The target is a DUF1508 domain-containing protein from Gammaproteobacteria.

Target sequence: MAFVWHSFGILSEVTKDNSYVYIKNSDGRYLKMSIGRYKESALNIYDKALTLKGQNVEVRTSQNTSNWSTQEWFSEINAL

Starting antibody Fv, with heavy (HC) and light (LC) chains each numbered sequentially: VH: QVQLVQSGAEVKKPGASVKVSCKGSGYTFTDGFIHWVRQAPGQRLEWIGEIVPKYGLTKYNQKFKGRVTLTVDISASTAYMELSSLRSEDTAVYYCAREHAEDDSIYLDIWGQGTLVTVSS VL: DVVMTQSPLSLPVTPGEPASISCRSSQSLLSSDGFTDLNWYLQKPGQSPQLLIYGVSNRFSGVPDRFSGSGSGTDFTLKISRVEAEDVGVYYCMQLSFFPNTFGQGTKVEIK

This is the structural model for those sequences.
């Protein structure tokens, strides 16, 4: 499978509930990551994302194709 | 008992707007998403969008971009879908449905009874 | 959008006989974390859709064991081992892996 990285923009909000970690950019778009599926990894990514607020970031898709089409899911985040 | 109860049928003229309500009961309303789906007569189910009740986060099928607004009233445990600039092809039954949110499974487990919206001149 | 294609679109059956419904996606639904969000619904006449199968093969609570799901990648199947009169209605597959979420055309199962 091939993960795809894509620019997400300026990270403005990082929140979570019992089910998902959410990231939102300054344009108001958001992506989510399942806590049930990723377990501790999702919580670690939540903590990492909190340190990246205000920065331009890229996100890794959870899709197994080179076609970036989802506007819903992410699986990793990095500063650009 | 977990349930979603929707507002009653609506008859509208082209160009008008409609606002359908969806009241949840028997669960913590801020747990999980509310999705909206419609079904025109004789047609397949069509996904409209979703809202995260706790944070008001929304996503919309691009087909409805600019015409649909999803909102929630957490204190009333109620989600709303407003569709504007109605056309005759918007005649459909509109459903709300809850996304299951407590484990690694993703599915719509509870559906409202549906709200018929008829758009005719 | 991911196109979900069902076959057959109409399936007349005799009670007690098996039924099989195919659903094909225009791209693989397997995520990099190994999950496939492919669900099956039954819409009985005059009712809301009800969940039968989630995650390809998991029966939802209260669903009889005559219903089973299978498949992977782009090809999925719902089977009813012995059709009963209460099983009539339209069956839909739905994917939730890709935005926007999409449904198949439906397969109408009816008693002949």

All structures and binding outcomes here are computed estimates, which only experiments could confirm.

Does editing HC Lys54 to Arg and HC Tyr55 to Phe improve recognition of the target? The lysine grazes target Lys16 and Asp17, while the tyrosine lies against target Thr15, Lys16 and Tyr22 and hydrogen-bonds to the Lys16 backbone. Yes, predicted recognition improves, and this design becomes the baseline for further edits. Arg54 only brushes Asp17, and Phe55 keeps the packing without the hydrogen bond. That bond seems dispensable, though neither edit can be credited alone.

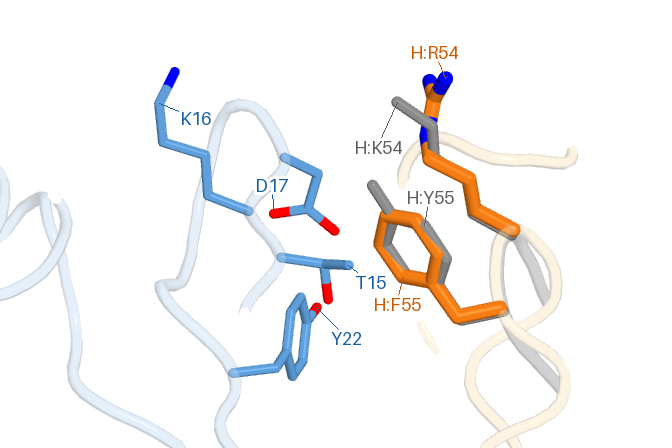
HC Tyr55 to Phe and Lys54 to Arg, with old side chains gray, new ones orange, and target Thr15, Lys16, Asp17 and Tyr22 blue. Only one of the repeated predictions is pictured each time, with dashes for its possible hydrogen bonds; some don't hold up in repeat predictions, and the text doesn't count them.

Would HC Ala101 to Pro with LC Ser31 to Asp strengthen the grip? The alanine rests on target Tyr20, and the serine on target Gln63. No, the modelled grip weakens, and the baseline stays. Pro101 leaves Tyr20 and scarcely reaches target Ser19, while Asp31 moves to target Ser62. Losing the aromatic contact may contribute.

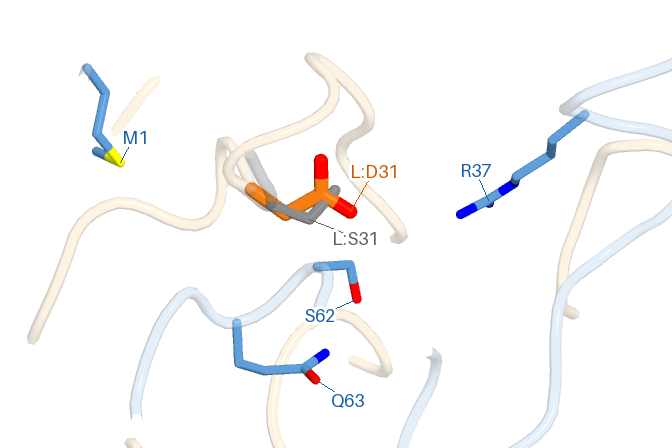
LC Ser31 to Asp, with target Met1, Arg37, Ser62 and Gln63.

If we swap in HC Asp104 to Gly, does the binder hold on any differently? The aspartate leans on target Arg37 and bonds to it through its own backbone. Yes, it is predicted to hold on better, so Gly104 joins the baseline. The backbone hydrogen bond survives, and the HC Glu102 backbone gains one to target Ser19. Glycine's flexibility may let this loop settle more comfortably.

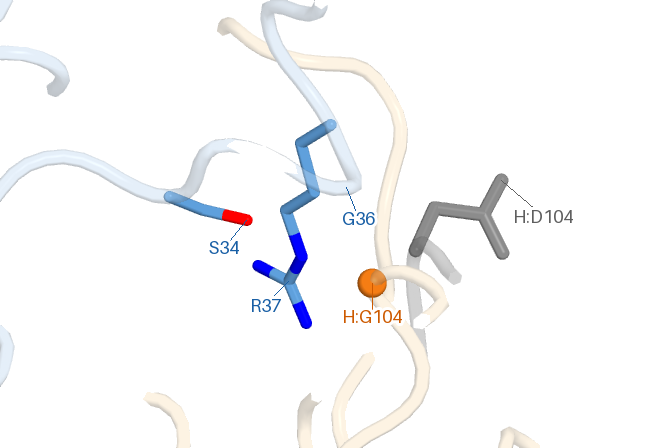
HC Asp104 to Gly, with target Ser34, Gly36 and Arg37.

Would a design with HC Ala101 to Pro and LC Asn101 to His be preferred over the baseline? The alanine touches target Tyr20, and the asparagine hydrogen-bonds to target Gln71. No, the baseline is expected to bind better. Proline again gives up Tyr20, histidine merely skims target Glu72, and HC Glu102 loses its bond to target Ser19. Either a stiffened loop or the missing Gln71 bond could be responsible.

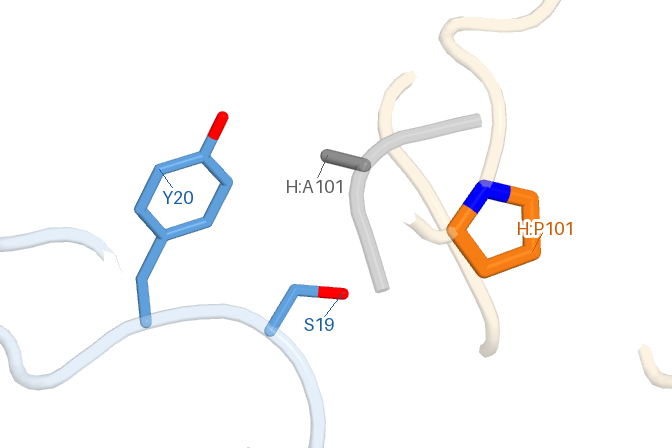
HC Ala101 to Pro, with target Ser19 and Tyr20.

Does LC Ser32 to Ile confer improved recognition? The serine sits against target Phe3 and Gln63, hydrogen-bonding to Gln63 and the target Ser62 backbone. No, computed recognition worsens. Isoleucine spreads across target Met1, Phe3, Ser62 and Asn64 but loses those bonds. Added nonpolar bulk appears to be a poor exchange for a small polar residue here.

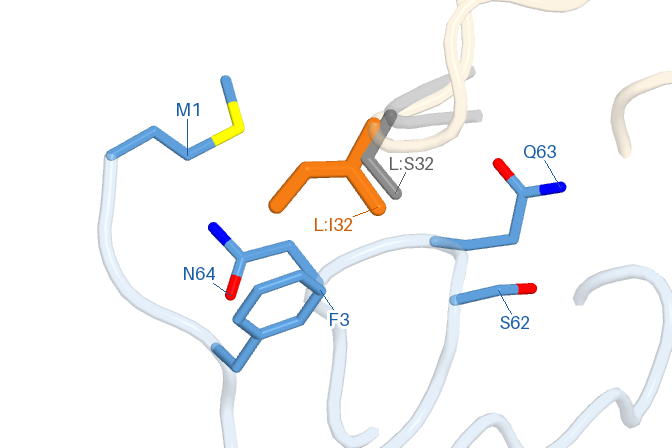
LC Ser32 to Ile, with target Met1, Phe3, Ser62, Gln63 and Asn64.

Would LC Asp33 to Leu with LC Asp37 to Glu tighten the grip? Each aspartate forms a salt bridge with target Arg37. No, the predicted grip is far weaker. The binder cannot be placed reliably, so its new contacts are unknown. Removing one negative charge and lengthening the other side chain plausibly disrupts the pairing with arginine.

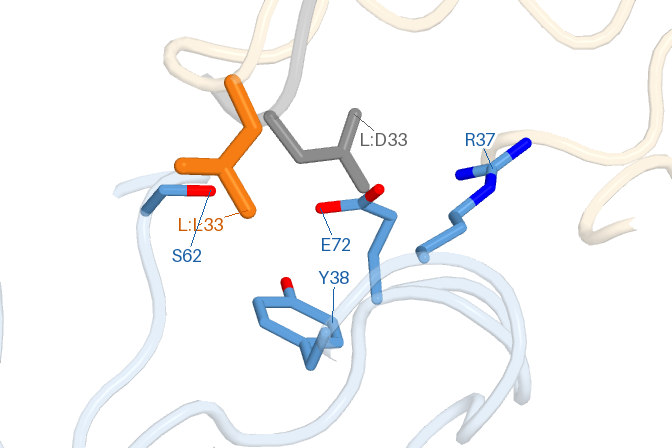
LC Asp33 to Leu, with target Arg37, Tyr38, Ser62 and Glu72.

If we swap in LC Ser32 to Tyr and LC Leu96 to Ser, does the hold change? Ser32 meets target Phe3 and bonds with target Ser62 and Gln63, while Leu96 hardly reaches target Gln71. Yes, the modelled binder loses much of its hold. Tyr32 contacts Phe3 and target Asn64 and bonds backbone to backbone with Ser62, but loses Gln63; Ser96 remains peripheral. The ring may fit poorly, or the leucine may have supported its own loop.

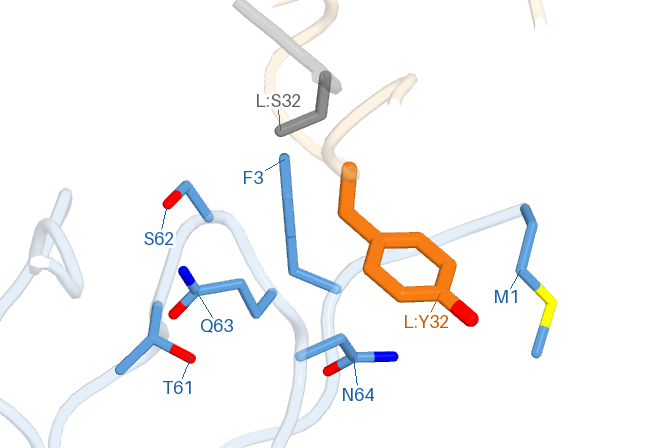
LC Ser32 to Tyr, with target Phe3, Ser62, Gln63 and Asn64.

Would HC Gly104 to Tyr with LC Phe99 to Tyr be preferred for engaging the target? The glycine backbone bonds to target Arg37, and the phenylalanine grazes target Gln71. No, the baseline is predicted to bind far better. No dependable pose emerges to explain this, although a large ring could crowd the space that glycine occupies.

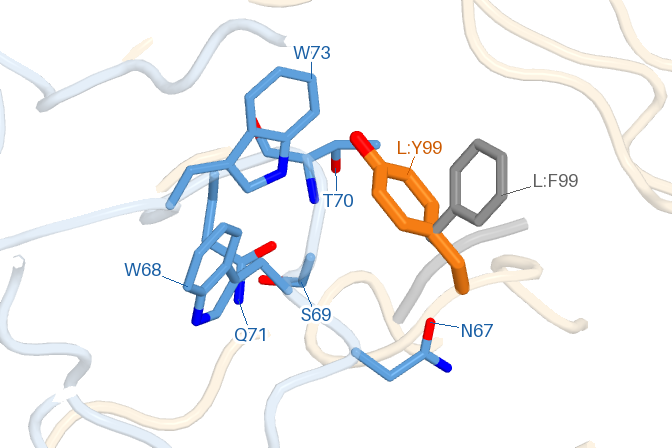
LC Phe99 to Tyr, with target Trp68, Thr70, Gln71 and Trp73.

Does LC Phe35 to Tyr with LC Ser97 to Gly improve recognition? The phenylalanine lies against target Arg37, and the serine lightly touches target Thr70 and Gln71. Yes, computed recognition improves, and both edits enter the baseline. Tyr35 keeps the Arg37 contact, while the Gly97 backbone gains a hydrogen bond to target Trp73. Glycine may free the backbone to reach this partner, but its contribution is not isolated.

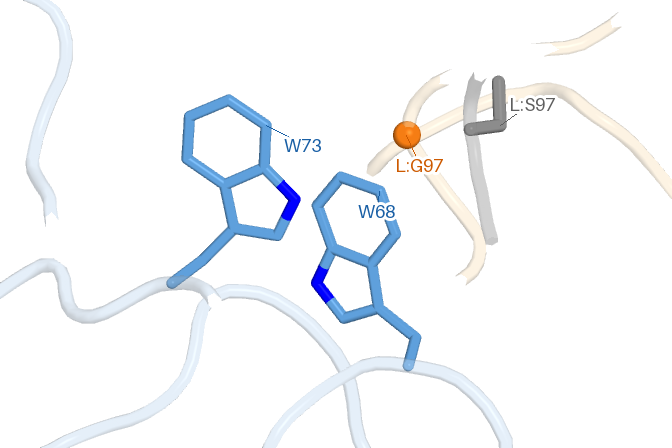
LC Ser97 to Gly, with target Trp68 and Trp73.

Would HC Lys59 to Leu with HC Glu102 to Lys strengthen binding? Lys59 lies along target Tyr30 and Glu72 and bonds to the target backbone at Tyr30 and Gln71; Glu102 touches target Asn18 and bonds to target Ser19. No, predicted binding weakens sharply. Leu59 meets target Thr70 and Gln71 without hydrogen bonds, and Lys102 finds no lasting partner. Both losses probably matter.

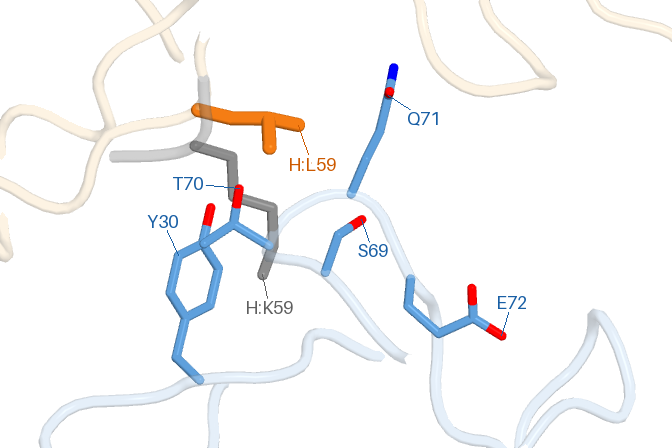
HC Lys59 to Leu, with target Tyr30, Thr70, Gln71 and Glu72.

If we swap in HC Lys59 to Ser alone, replacing the side chain that spans target Tyr30, Gln71 and Glu72, does the binder hold differently? Yes, its computed hold is far weaker. Serine makes no stable contact, the pose shifts, and LC Gly97 and Phe98 lose target Trp73 and Trp68, respectively. Lysine's reach and terminal amine seem to help position the whole binder.

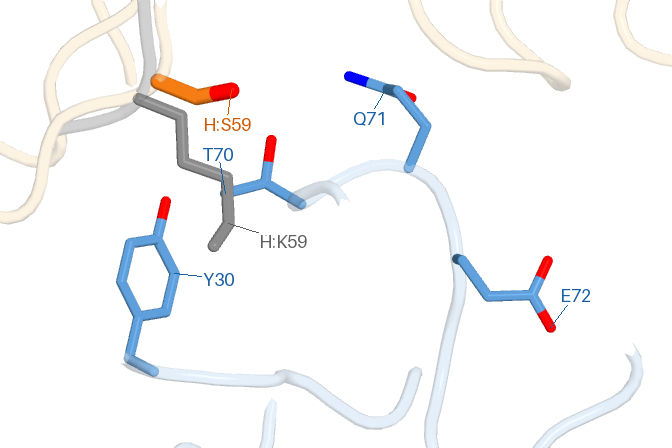
HC Lys59 to Ser, with target Tyr30, Thr70, Gln71 and Glu72.

Would HC Leu57 to Phe with HC Glu102 to Thr be preferred over the baseline? The leucine rests on target Tyr22 and Tyr30, and the glutamate engages target Asn18 and Ser19. No; predicted binding is about the same, and neither edit is kept. Phe57 adds target Lys24, and Thr102 retains Asn18. HC Ala101 takes over the Ser19 bond but leaves target Tyr20, so gains and losses may cancel.

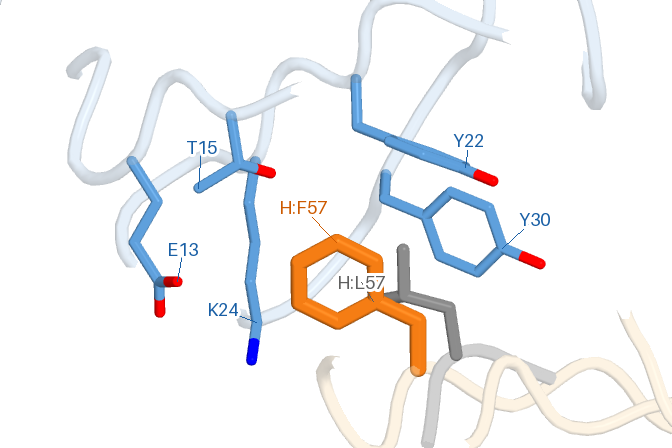
HC Leu57 to Phe, with target Tyr22, Lys24 and Tyr30.

Does HC Gly104 to Asp, where the backbone bonds to target Arg37, confer improved recognition? No, modelled recognition worsens. Aspartate keeps that bond and restores packing against Arg37, but the HC Glu102 bond to target Ser19 disappears. This mirrors the earlier edit and suggests that loop shape matters more here than a complementary charge.

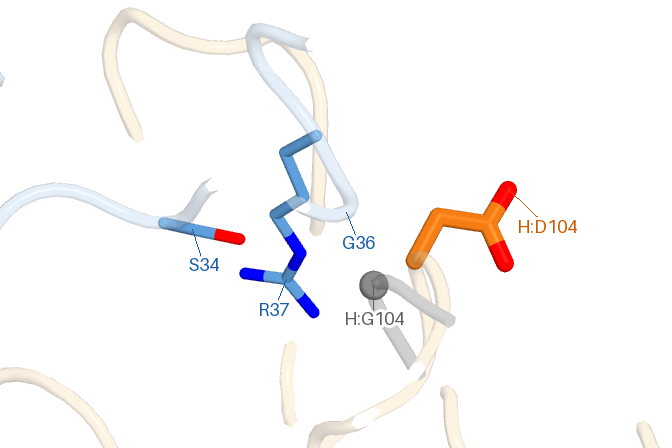
HC Gly104 to Asp, with target Ser34, Gly36 and Arg37.

Would HC Phe55 to His, changing the ring that covers target Thr15, Lys16 and Tyr22, strengthen the grip? No, the expected grip is much weaker. Histidine retains Thr15 and Tyr22 but trades packing against Lys16 for a hydrogen bond to its backbone. This patch apparently rewards a nonpolar surface more than a polar bond.

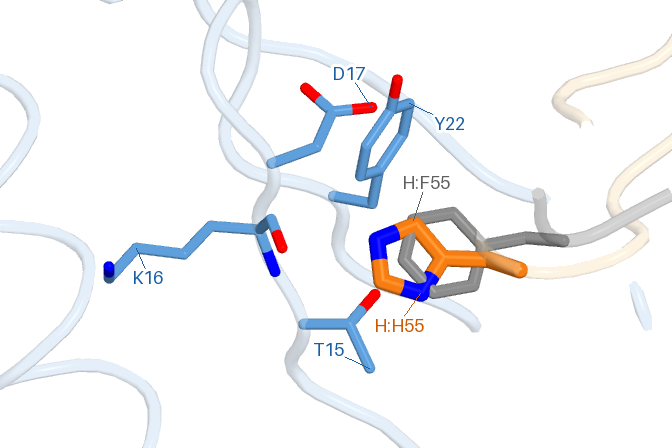
HC Phe55 to His, with target Thr15, Lys16, Asp17 and Tyr22.

If we swap in HC Gly104 to Ser and LC Ser32 to Arg, is the hold any different? Gly104 bonds to target Arg37, while Ser32 touches target Phe3 and bonds to the target Ser62 backbone. Yes, the predicted hold falls steeply. Ser104 adds packing against Arg37, and Arg32 reaches widely over target Met1 through Phe3 and Ser62 through Asn64. These extra contacts do not explain the fall, though HC Glu102 again loses its bond to target Ser19.

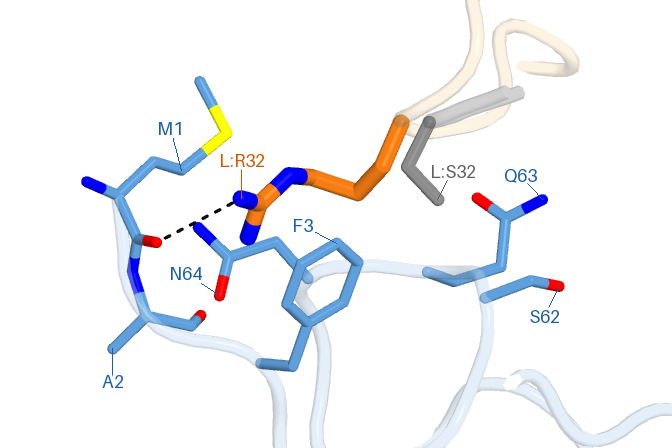
LC Ser32 to Arg, with target Met1, Ala2, Phe3, Ser62, Gln63 and Asn64.

Would HC Ala101 to Pro with HC Glu102 to His be preferred for engaging the target? The alanine contacts target Tyr20, and the glutamate target Asn18 and Ser19. No, the baseline is computed to bind better. Proline just brushes Ser19, and histidine has no consistent partner, suggesting that this stretch of loop disengages.

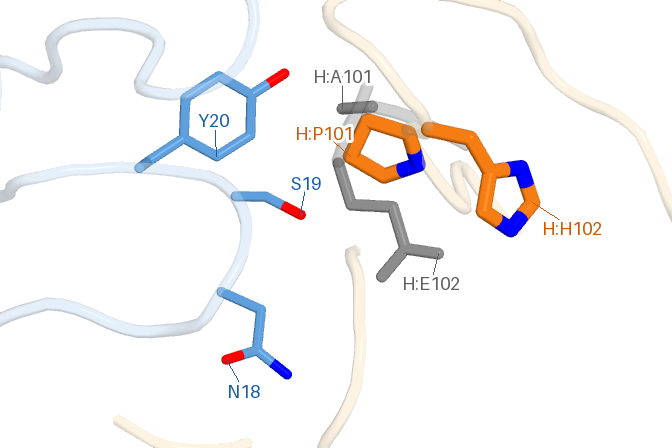
HC Glu102 to His and Ala101 to Pro, with target Asn18, Ser19 and Tyr20.

Does HC Phe55 to Asn, replacing the ring against target Thr15, Lys16 and Tyr22, improve recognition? No, predicted recognition is far worse. Asparagine keeps no steady contact with the target. As with histidine, a smaller and more polar side chain seems unable to cover this patch adequately.

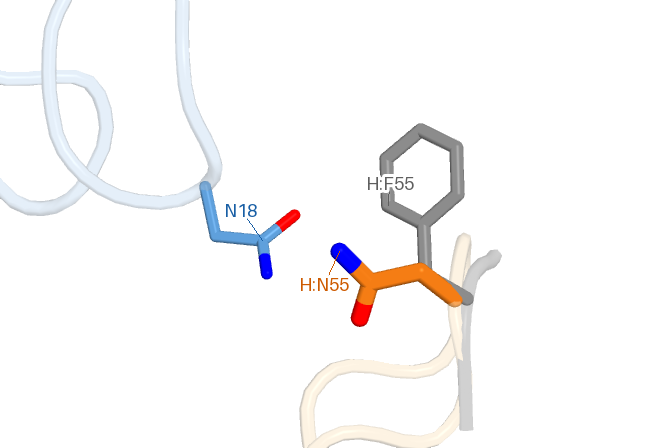
HC Phe55 to Asn, with target Asn18 and the old binder overlaid on the new pose.

Would HC Glu102 to His alone strengthen the grip? The glutamate rests against target Asn18 and uses its backbone to bond to target Ser19. No, the modelled grip weakens greatly. Histidine holds neither contact, and HC Ile106 leaves target Arg37. Since threonine keeps Asn18 in a design with unchanged predicted binding, fit may matter more here than negative charge.

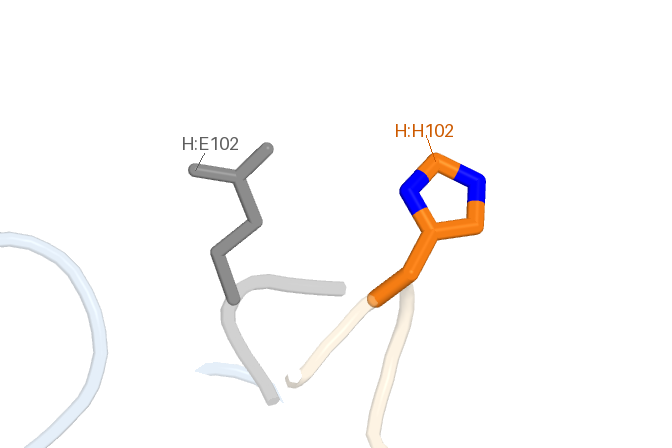
HC Glu102 to His, with the old binder overlaid on the new pose and no target residue near enough to draw.

The best design overall carries HC Lys54 to Arg, Tyr55 to Phe and Asp104 to Gly, with LC Phe35 to Tyr and Ser97 to Gly. It is predicted to bind far better than the starting design, with moderate confidence in the modelled interface.

Final sequence: VH: QVQLVQSGAEVKKPGASVKVSCKGSGYTFTDGFIHWVRQAPGQRLEWIGEIVPRFGLTKYNQKFKGRVTLTVDISASTAYMELSSLRSEDTAVYYCAREHAEDGSIYLDIWGQGTLVTVSS VL: DVVMTQSPLSLPVTPGEPASISCRSSQSLLSSDGYTDLNWYLQKPGQSPQLLIYGVSNRFSGVPDRFSGSGSGTDFTLKISRVEAEDVGVYYCMQLGFFPNTFGQGTKVEIK

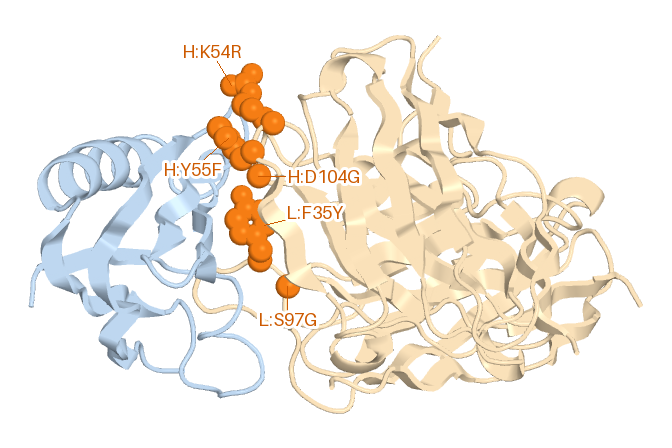
The whole final complex, with the target pale blue, the binder pale orange and side chains that differ from the start as orange spheres.

Against this target, the predictions favor nonpolar cover for the exposed strands. HC Phe55 supplies a ring over target Thr15, Lys16 and Tyr22, while HC Phe33, Val52, Leu57 and Ala101 share the surface formed by target Tyr20, Tyr22 and Tyr30. They also favor a long hydrogen-bond donor, HC Lys59, reaching the target backbone at Tyr30 and Gln71. Around target Arg37, the preferred arrangement combines acidic LC Asp33 and Asp37 with packing from LC Tyr35 and HC Ile106.

In the loops, the predictions favor glycine at HC 104, a small polar serine at LC 32, and a residue at HC 102 that stays against target Asn18. Glycine at LC 97, beside target Trp73, is favored together with LC Tyr35. Single edits argue against histidine or asparagine at HC 55, serine at HC 59, histidine at HC 102, aspartate at HC 104 and isoleucine at LC 32. Paired edits cast doubt on proline at HC 101, other bulky residues at LC 32, and disturbing the aspartates around target Arg37.